Side-chain changes in a minibinder for a Bacillota aldolase

The target is keto-hydroxyglutarate-aldolase/keto-deoxy-phosphogluconate aldolase from Bacillota.

Target sequence: MAVVVNGPTKVETIRSIEQMIDIPIIYTVVSLQTEIKERIEAGVDILNVSGGPETAAIVRKIRKTFPNFPIMATGGPTEETVREVIEAGANAITITPPSNGELFKKKMEKYRKSQKD

Starting binder sequence: HLNLFILASKEENKDGNVVSDVYGVLTVDGEPYEFEATFEVDKDSDYAETETFEIDDYTIIVEVDSKGTVTIFINR

Backbone model:
């Protein structure tokens, strides 16, 4: 169980939450315009990066500053986007699959063929 | 050097439950390791279904919830 706070959440609000609870605090990052370091220092335990097309780039920049901090990320709409996010340094990834099992099977077979040749 | 390729599907069976196929390849220092699982999650469940895979020195945890959201954790 964890508490999720969003990008506009103020640092002082995070400090107040940290003092009141002993479960993890997850902070959602949508851009690098917010001060991530201050929020980590305030008590954030996990970063959840959801920057759309910029997700992998955001993860990569955070990872350069915080080599071991837990980062989870939204994987985006494609398998390539998922791969990019993991390569950037995310520890966990969340995806919502398409409602089409035939597309899944086609993509899986295409990937297997590309790996074996 | 670590890399993950992942695919997942989401379907609804006749009972309204989520059925999800998850296929992944974890590449560890150039060595690919395939893993695959199928999940059926009760539409009313408050708990995710979980499968665990031990690959090299990593533990991969795959969770699928009743909305069909797939979360993959990579722990060492």
């Amino acid at each position: 169980m964890a508490v999720v706070v969003n990008g506009p959440t103020k640092v002082e609000t995070i400090r107040s939450i940290e003092q009141m609870i002993d479960i993890p605090i997850i902070y959602t990052v949508v851009s690098l315009q917010t001060e991530i370091k201050e929020r980590i220092e305030a008590g954030v335990d996990i970063l959840n990066v959801s920057g759309g097309p910029e997700t992998a780039a955001i993860v990569r920049k955070i990872r350069k500053t915080f080599p071991n901090f837990p980062i989870m990320a939204t994987g985006g709409p494609t398998e390539e986007t998922v791969r990019e996010v993991i390569e950037a340094g995310a520890n966990a990834i969340t995806i919502t699959p398409p409602s089409n099992g035939e597309l899944f099977k086609k993509k899986m077979e295409k990937y297997r063929k590309s790996q074996k040749d | 050097h670590l890399n993950l390729f992942i695919l997942a599907s989401k379907e609804e069976n006749k009972d309204g439950n989520v059925v999800s196929d998850v296929y992944g390849v974890l590449t560890v220092d150039g060595e690919p390791y395939e893993f695959e699982a199928t999940f059926e999650v009760d539409k009313d469940s408050d708990y995710a279904e979980t499968e665990t895979f031990e690959i090299d020195d990593y533990t991969i945890i795959v969770e699928v919830d009743s909305k069909g959201t797939v979360t993959i954790f990579i722990n060492r």

All structures, and every verdict on how a change affects binding, are computed rather than measured.

The first candidate makes the change E34Y in binder strand 3, where the glutamate has no consistent contact with the target. Predicted binding is weaker than for the starting design, which remains the incumbent. The candidate cannot be placed reliably on the target, and the contacts do not explain why.

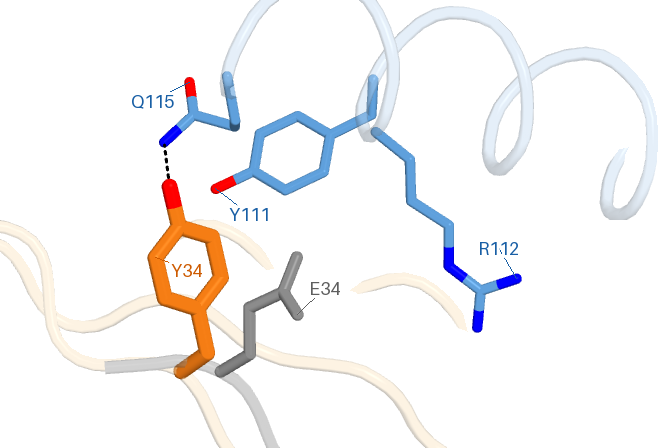
E34Y, with the old side chain in gray, the new one in orange, and target Y111, R112 and Q115 in blue. Each close-up shows one of several predicted models, with close polar atoms joined by dashes; some don't hold up in repeat predictions, and the text doesn't count them.

Y23F removes the hydroxyl from a strand 2 tyrosine that has no settled target contact. The result is a better predicted binder and becomes the incumbent. F23 lies against the target's helical residues F104, M108 and Y111, probably because a plain ring suits this largely nonpolar surface better than one bearing a hydroxyl that is costly to bury.

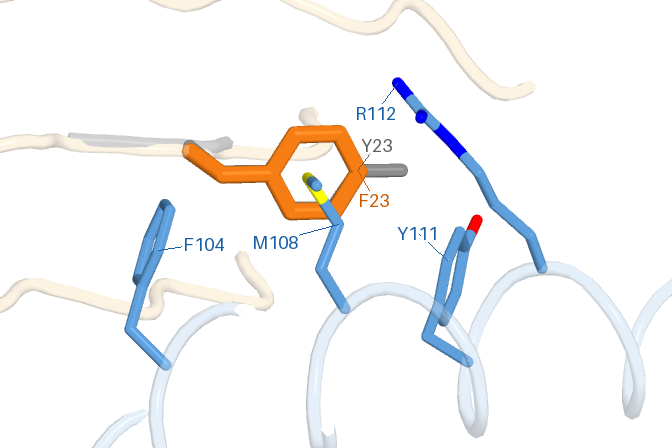
Y23F beside target F104, M108, Y111 and R112.

In strand 1, S9N replaces a serine that rests on target F104. This candidate is a poorer predicted binder and is set aside. The asparagine still meets F104 and also reaches target G101, so no lost contact accounts for the decline.

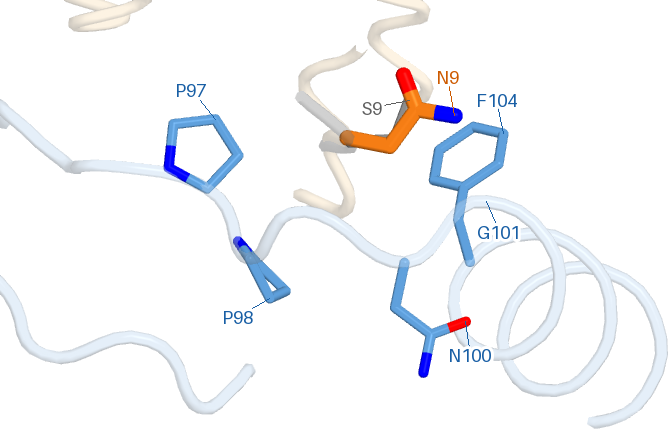
S9N near target N100, G101 and F104.

The next candidate combines L7G, D21Y and V22K. In strand 1, L7 sits against target E79, F104, K107 and M108; in strand 2, D21 touches F104 and V22 grazes it. Predicted binding is far weaker, and the incumbent stays. No dependable complex emerges. Glycine plausibly leaves a gap where leucine meets the target's helices, although the other changes may share the blame.

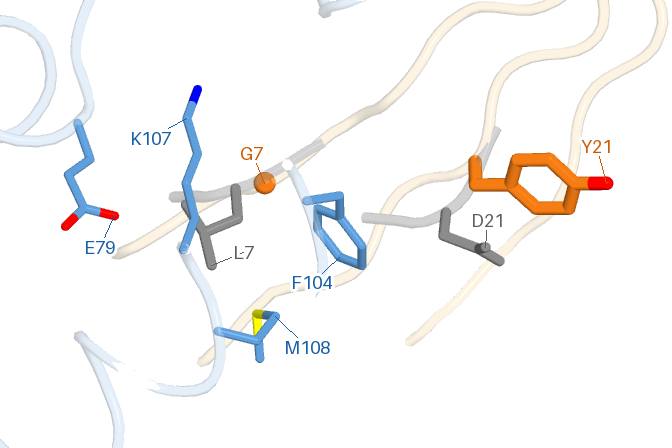
L7G and D21Y with target E79, F104, K107 and M108.

N3R, L4W and T69F each enlarge a side chain. In strand 1, N3 contacts target R83 and hydrogen-bonds to E87, while L4 leans on target I86. In strand 6, T69 brushes target T94, I95 and T96. The combination is a much poorer predicted binder and is dropped. Its position on the target is uncertain; crowding could be responsible, but no single change is isolated.

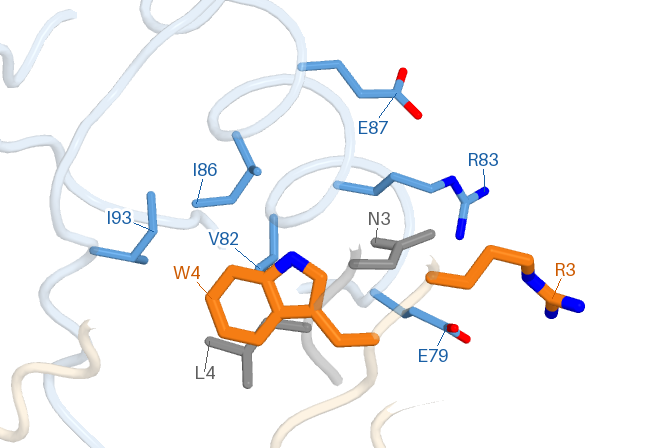
L4W and N3R near target V82, R83, I86 and E87.

Another candidate brings together N3S, S20V and T71I. N3 contacts target R83 and E87 as before, S20 in strand 2 has no regular partner, and T71 in strand 6 hydrogen-bonds to target T94. Predicted binding is stronger, and all three changes pass into the incumbent.

S3 touches target E87, V20 skims P97, and I71 lightly meets I93 and T94. The hydrogen bonds to E87 and T94 disappear, as does one from binder E11 to the backbone of target G101. These contacts hardly explain the gain. Valine and isoleucine favor strands and may steady the binder's sheet, but the credit belongs to the group.

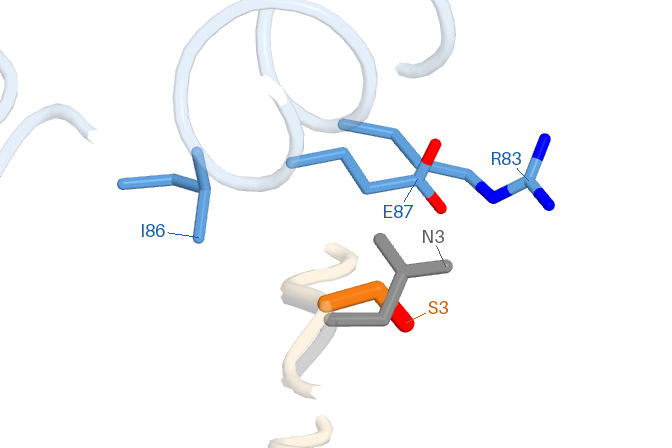
N3S beside target R83, I86 and E87.

F5R puts a positive charge in place of a strand 1 ring that contacts target E79 and Y111. It gives a poorer predicted binder, so F5 stays. The arginine forms a salt bridge with E79 but loses Y111, suggesting that the charge pair does not repay the lost aromatic packing.

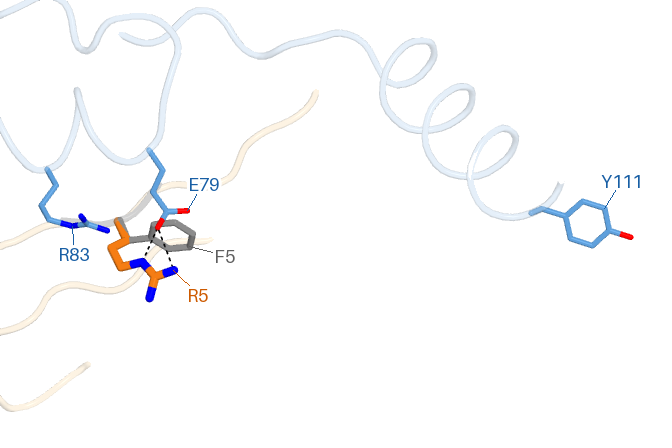
F5R with target E79, R83 and Y111.

H1Y, V25F and E36L come as a set. H1, at the binder's tip, touches target E87; V25 in strand 2 rests on target Y111; and E36 in strand 3 forms a salt bridge with target R112. Predicted binding is much weaker, and none is kept. The model finds no convincing placement. Leucine cannot preserve the salt bridge and phenylalanine may crowd Y111, though these effects cannot be separated.

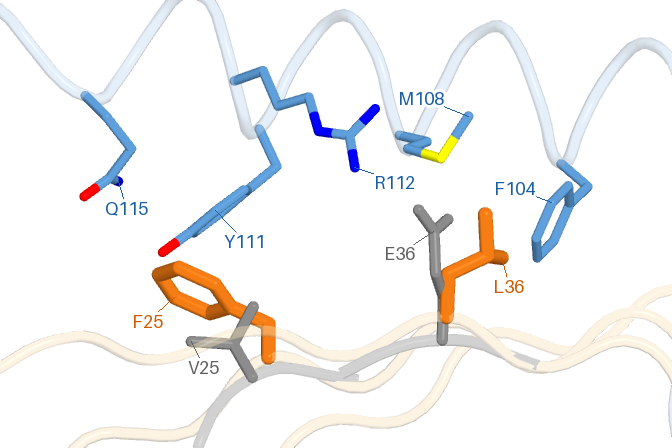
V25F and E36L, overlaid on the incumbent's pose, near target M108, Y111 and R112.

I72K alters a strand 6 residue whose backbone hydrogen-bonds to that of target I93, pairing strand with strand. The candidate is a far poorer predicted binder and is discarded. It has no reliable bound arrangement. Lysine offers the same backbone groups, so the likely problem is its charged, flexible side chain, which may support the pairing less well than nonpolar isoleucine.

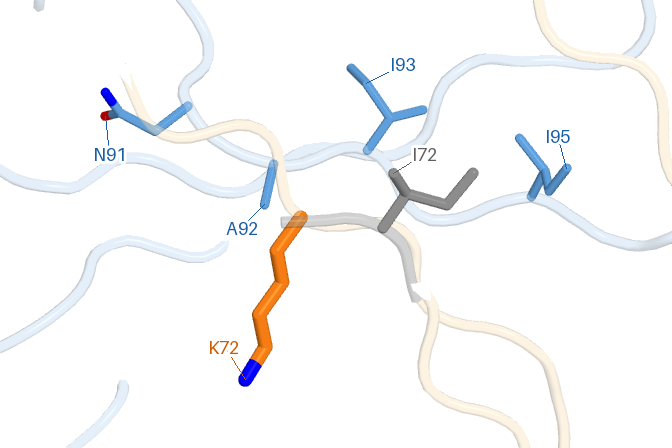
I72K near target N91, A92, I93 and I95.

K10Y changes a strand 1 residue joined by a backbone hydrogen bond to P98, in a target loop. Predicted binding is weaker, leaving K10 in place. Tyrosine keeps the bond and lies against target P97, so the contacts offer no clear reason.

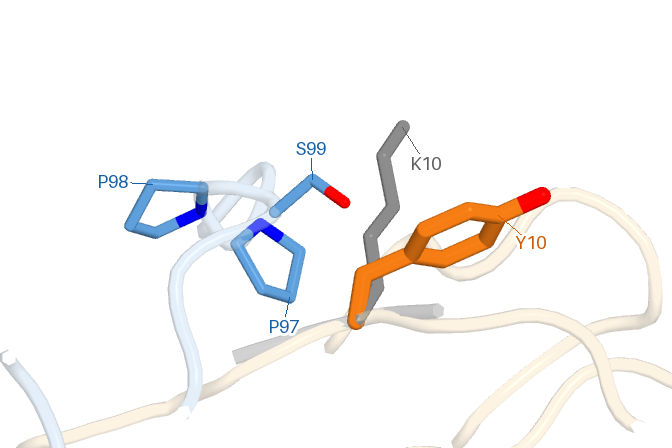
K10Y beside target P97, P98 and S99.

The next candidate carries L7V, V25R and I72R. Binder L7 contacts target E79, F104, K107 and M108, V25 meets target Y111, and I72 pairs with the backbone of target I93. This is a much poorer predicted binder, and the incumbent stands. The complex cannot be modelled with confidence. A charge at position 72 may do harm as in I72K, but shortening residue 7 and charging residue 25 could also contribute.

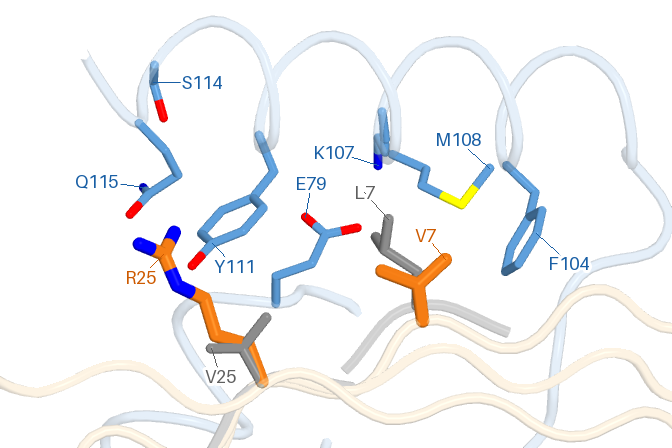
L7V and V25R, overlaid on the incumbent's pose, with target E79, F104, K107, M108 and Y111.

H1S and S3G trim residues that touch target E87, while F23Y restores the hydroxyl to the ring facing target F104, M108 and Y111. Together they make predicted binding far weaker and are rejected. No clear binding mode appears. The earlier comparison at position 23 suggests that tyrosine is part of the cost, and glycine may also loosen strand 1.

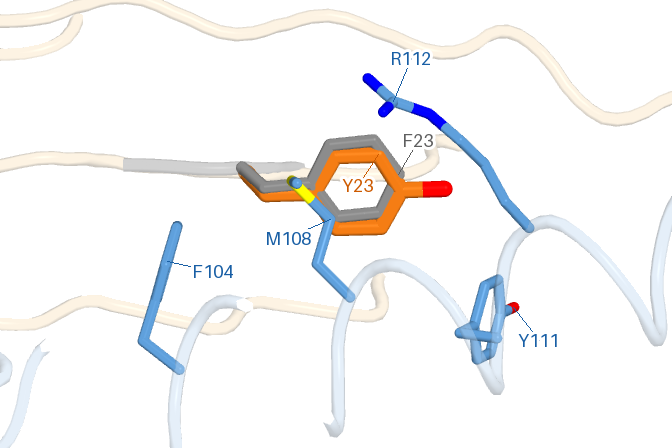
F23Y near target F104, M108, Y111 and R112.

F23I, made alone, exchanges the ring that meets target F104, M108 and Y111 for a smaller, branched side chain. Predicted binding is much weaker, so F23 is retained. The binder no longer takes up a well-defined position. Nonpolar character is apparently insufficient here: the site seems to need phenylalanine's reach and flat shape.

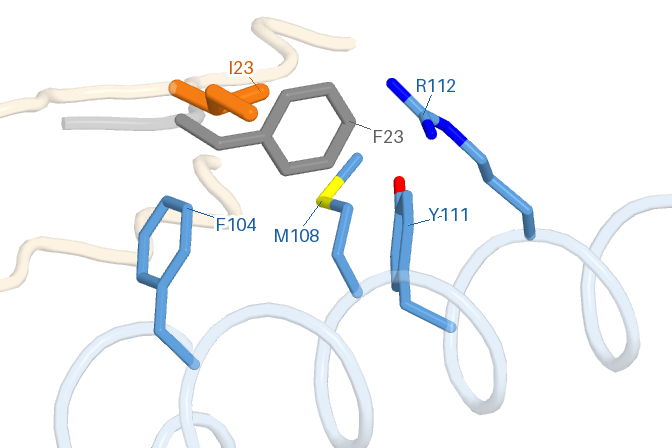
F23I beside target F104, M108, Y111 and R112.

L7A, F23Y and I71A span three binder strands. L7 contacts target E79, F104, K107 and M108; F23 meets F104, M108 and Y111; and I71 just reaches target I93 and T94. The candidate is a far poorer predicted binder and is not kept.

A7 retains only F104, Y23 loses Y111, and A71 keeps its glancing contacts. Elsewhere, binder I6 loses target I95, E34 loses Y111, and E36 loses its salt bridge to R112. New contacts from binder F5, V70 and I72 to target K107, I95 and I93, respectively, do not compensate. The changes together appear to loosen the hold on the helix bearing target Y111.

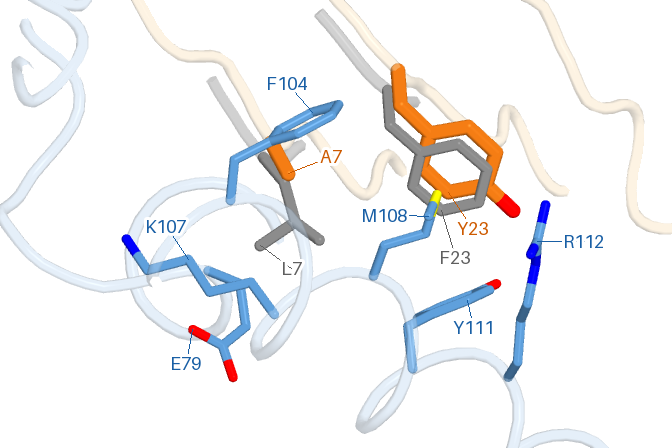
F23Y and L7A with target E79, F104, K107, M108 and Y111.

In strand 6, I74M replaces a residue that touches target I86 and shares a backbone hydrogen bond with target N91. Predicted binding is about the same, and the incumbent keeps I74. Methionine preserves both interactions and adds packing against target N91 and A92, suggesting room for another nonpolar shape without any clear benefit.

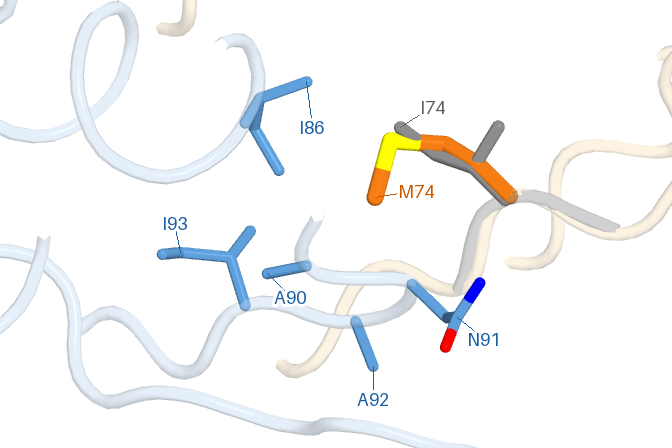
I74M near target I86, N91 and A92.

S3D introduces a negative charge where serine touches target E87. The candidate is a poorer predicted binder, and S3 stays. Aspartate forms a salt bridge with target R83, which binder F5 now also contacts, but no longer touches E87. Repulsion from that nearby glutamate, or aspartate's poor fit to strands, may outweigh the new attraction.

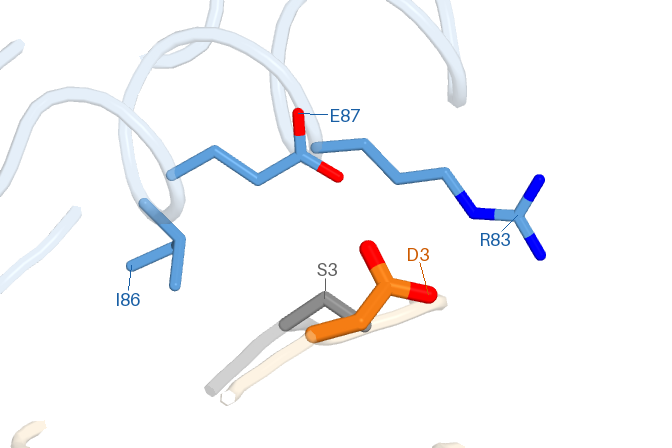
S3D beside target R83, I86 and E87.

S9N is now made in the current incumbent, whose serine still rests on target F104. Predicted binding is stronger, and this candidate takes over. N9 keeps F104 and hydrogen-bonds to the backbone of target N100 and G101, while binder K10 gains a backbone hydrogen bond to target S99.

The same change is unfavorable before N3S, S20V and T71I are present. Those changes come with the loss of binder E11's bond to G101, which may leave the target loop free to engage the asparagine amide. A change's value can thus depend on the surrounding sequence.

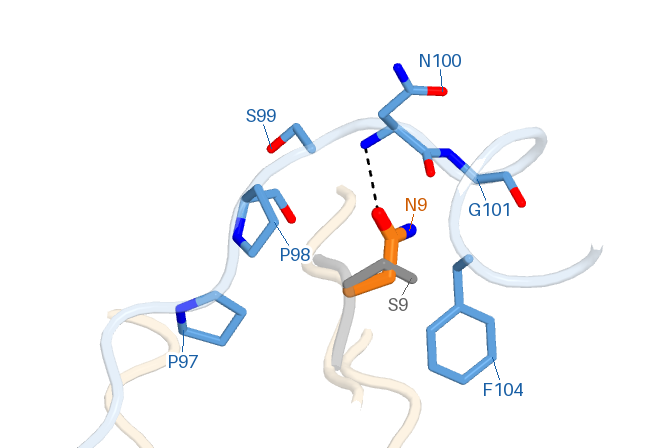
S9N with target S99, N100, G101 and F104.

A8S, F23R and F73T each make a nonpolar position more polar. A8 in strand 1 touches target P97, F23 meets target F104, M108 and Y111, and F73 in strand 6 covers target A92. Predicted binding is far weaker, and the incumbent holds. S8 and T73 keep their partners, but R23 finds no lasting contact, and the bonds from binder N9 and K10 to target N100, G101 and S99 vanish. Losing the ring at position 23 is a plausible cause, consistent with F23I, though it is not isolated here.

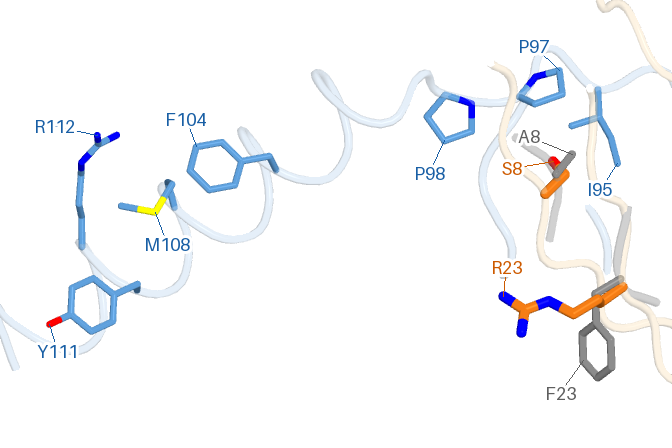
A8S and F23R near target P97, F104, M108 and Y111.

The best design of the series carries N3S, S9N, S20V, Y23F and T71I. It is a far better predicted binder than the starting design, and its interface is modelled with confidence.

Final binder sequence: HLSLFILANKEENKDGNVVVDVFGVLTVDGEPYEFEATFEVDKDSDYAETETFEIDDYTIIVEVDSKGTVIIFINR

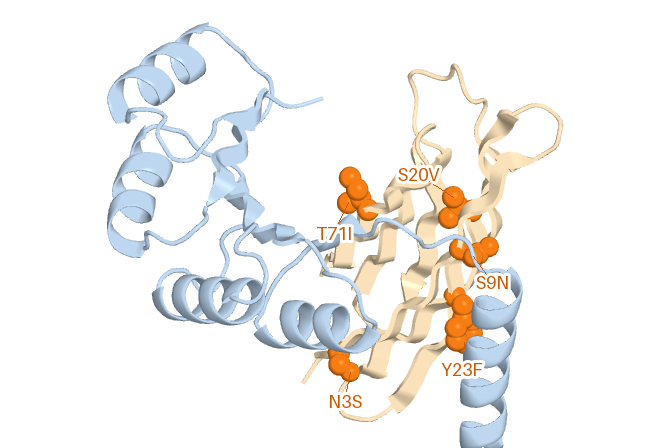
The final complex, with the target in pale blue, the binder in pale orange, and side chains that differ from the start as orange spheres.

The predictions favor a binder that covers the target's helical F104, M108 and Y111 with well-fitted nonpolar side chains. The clearest preference is for phenylalanine at binder position 23, over tyrosine or isoleucine, and phenylalanine also outperforms arginine at position 5. Binder L7 and V25 extend this patch, although the evidence for keeping them comes from combined changes. At its edge, binder E34 and E36 supply negative charges for target R112.

The favored design also engages the target's backbone. Binder V70, I72 and I74 pair with target I95, I93 and N91, with isoleucine preferred to lysine at position 72 and either isoleucine or methionine accepted at 74. Binder N9 and K10 hold the target loop from P98 to G101, but the asparagine's advantage appears only in the design that also carries S3, V20 and I71.

The predictions argue against positive charge at the nonpolar positions tested, aspartate at position 3, tyrosine at 10 or 34, and combinations that shrink L7 or add bulk around L4 or V25. They give no automatic reward for an extra contact or salt bridge, and favor keeping both the nonpolar packing and the backbone pairing intact.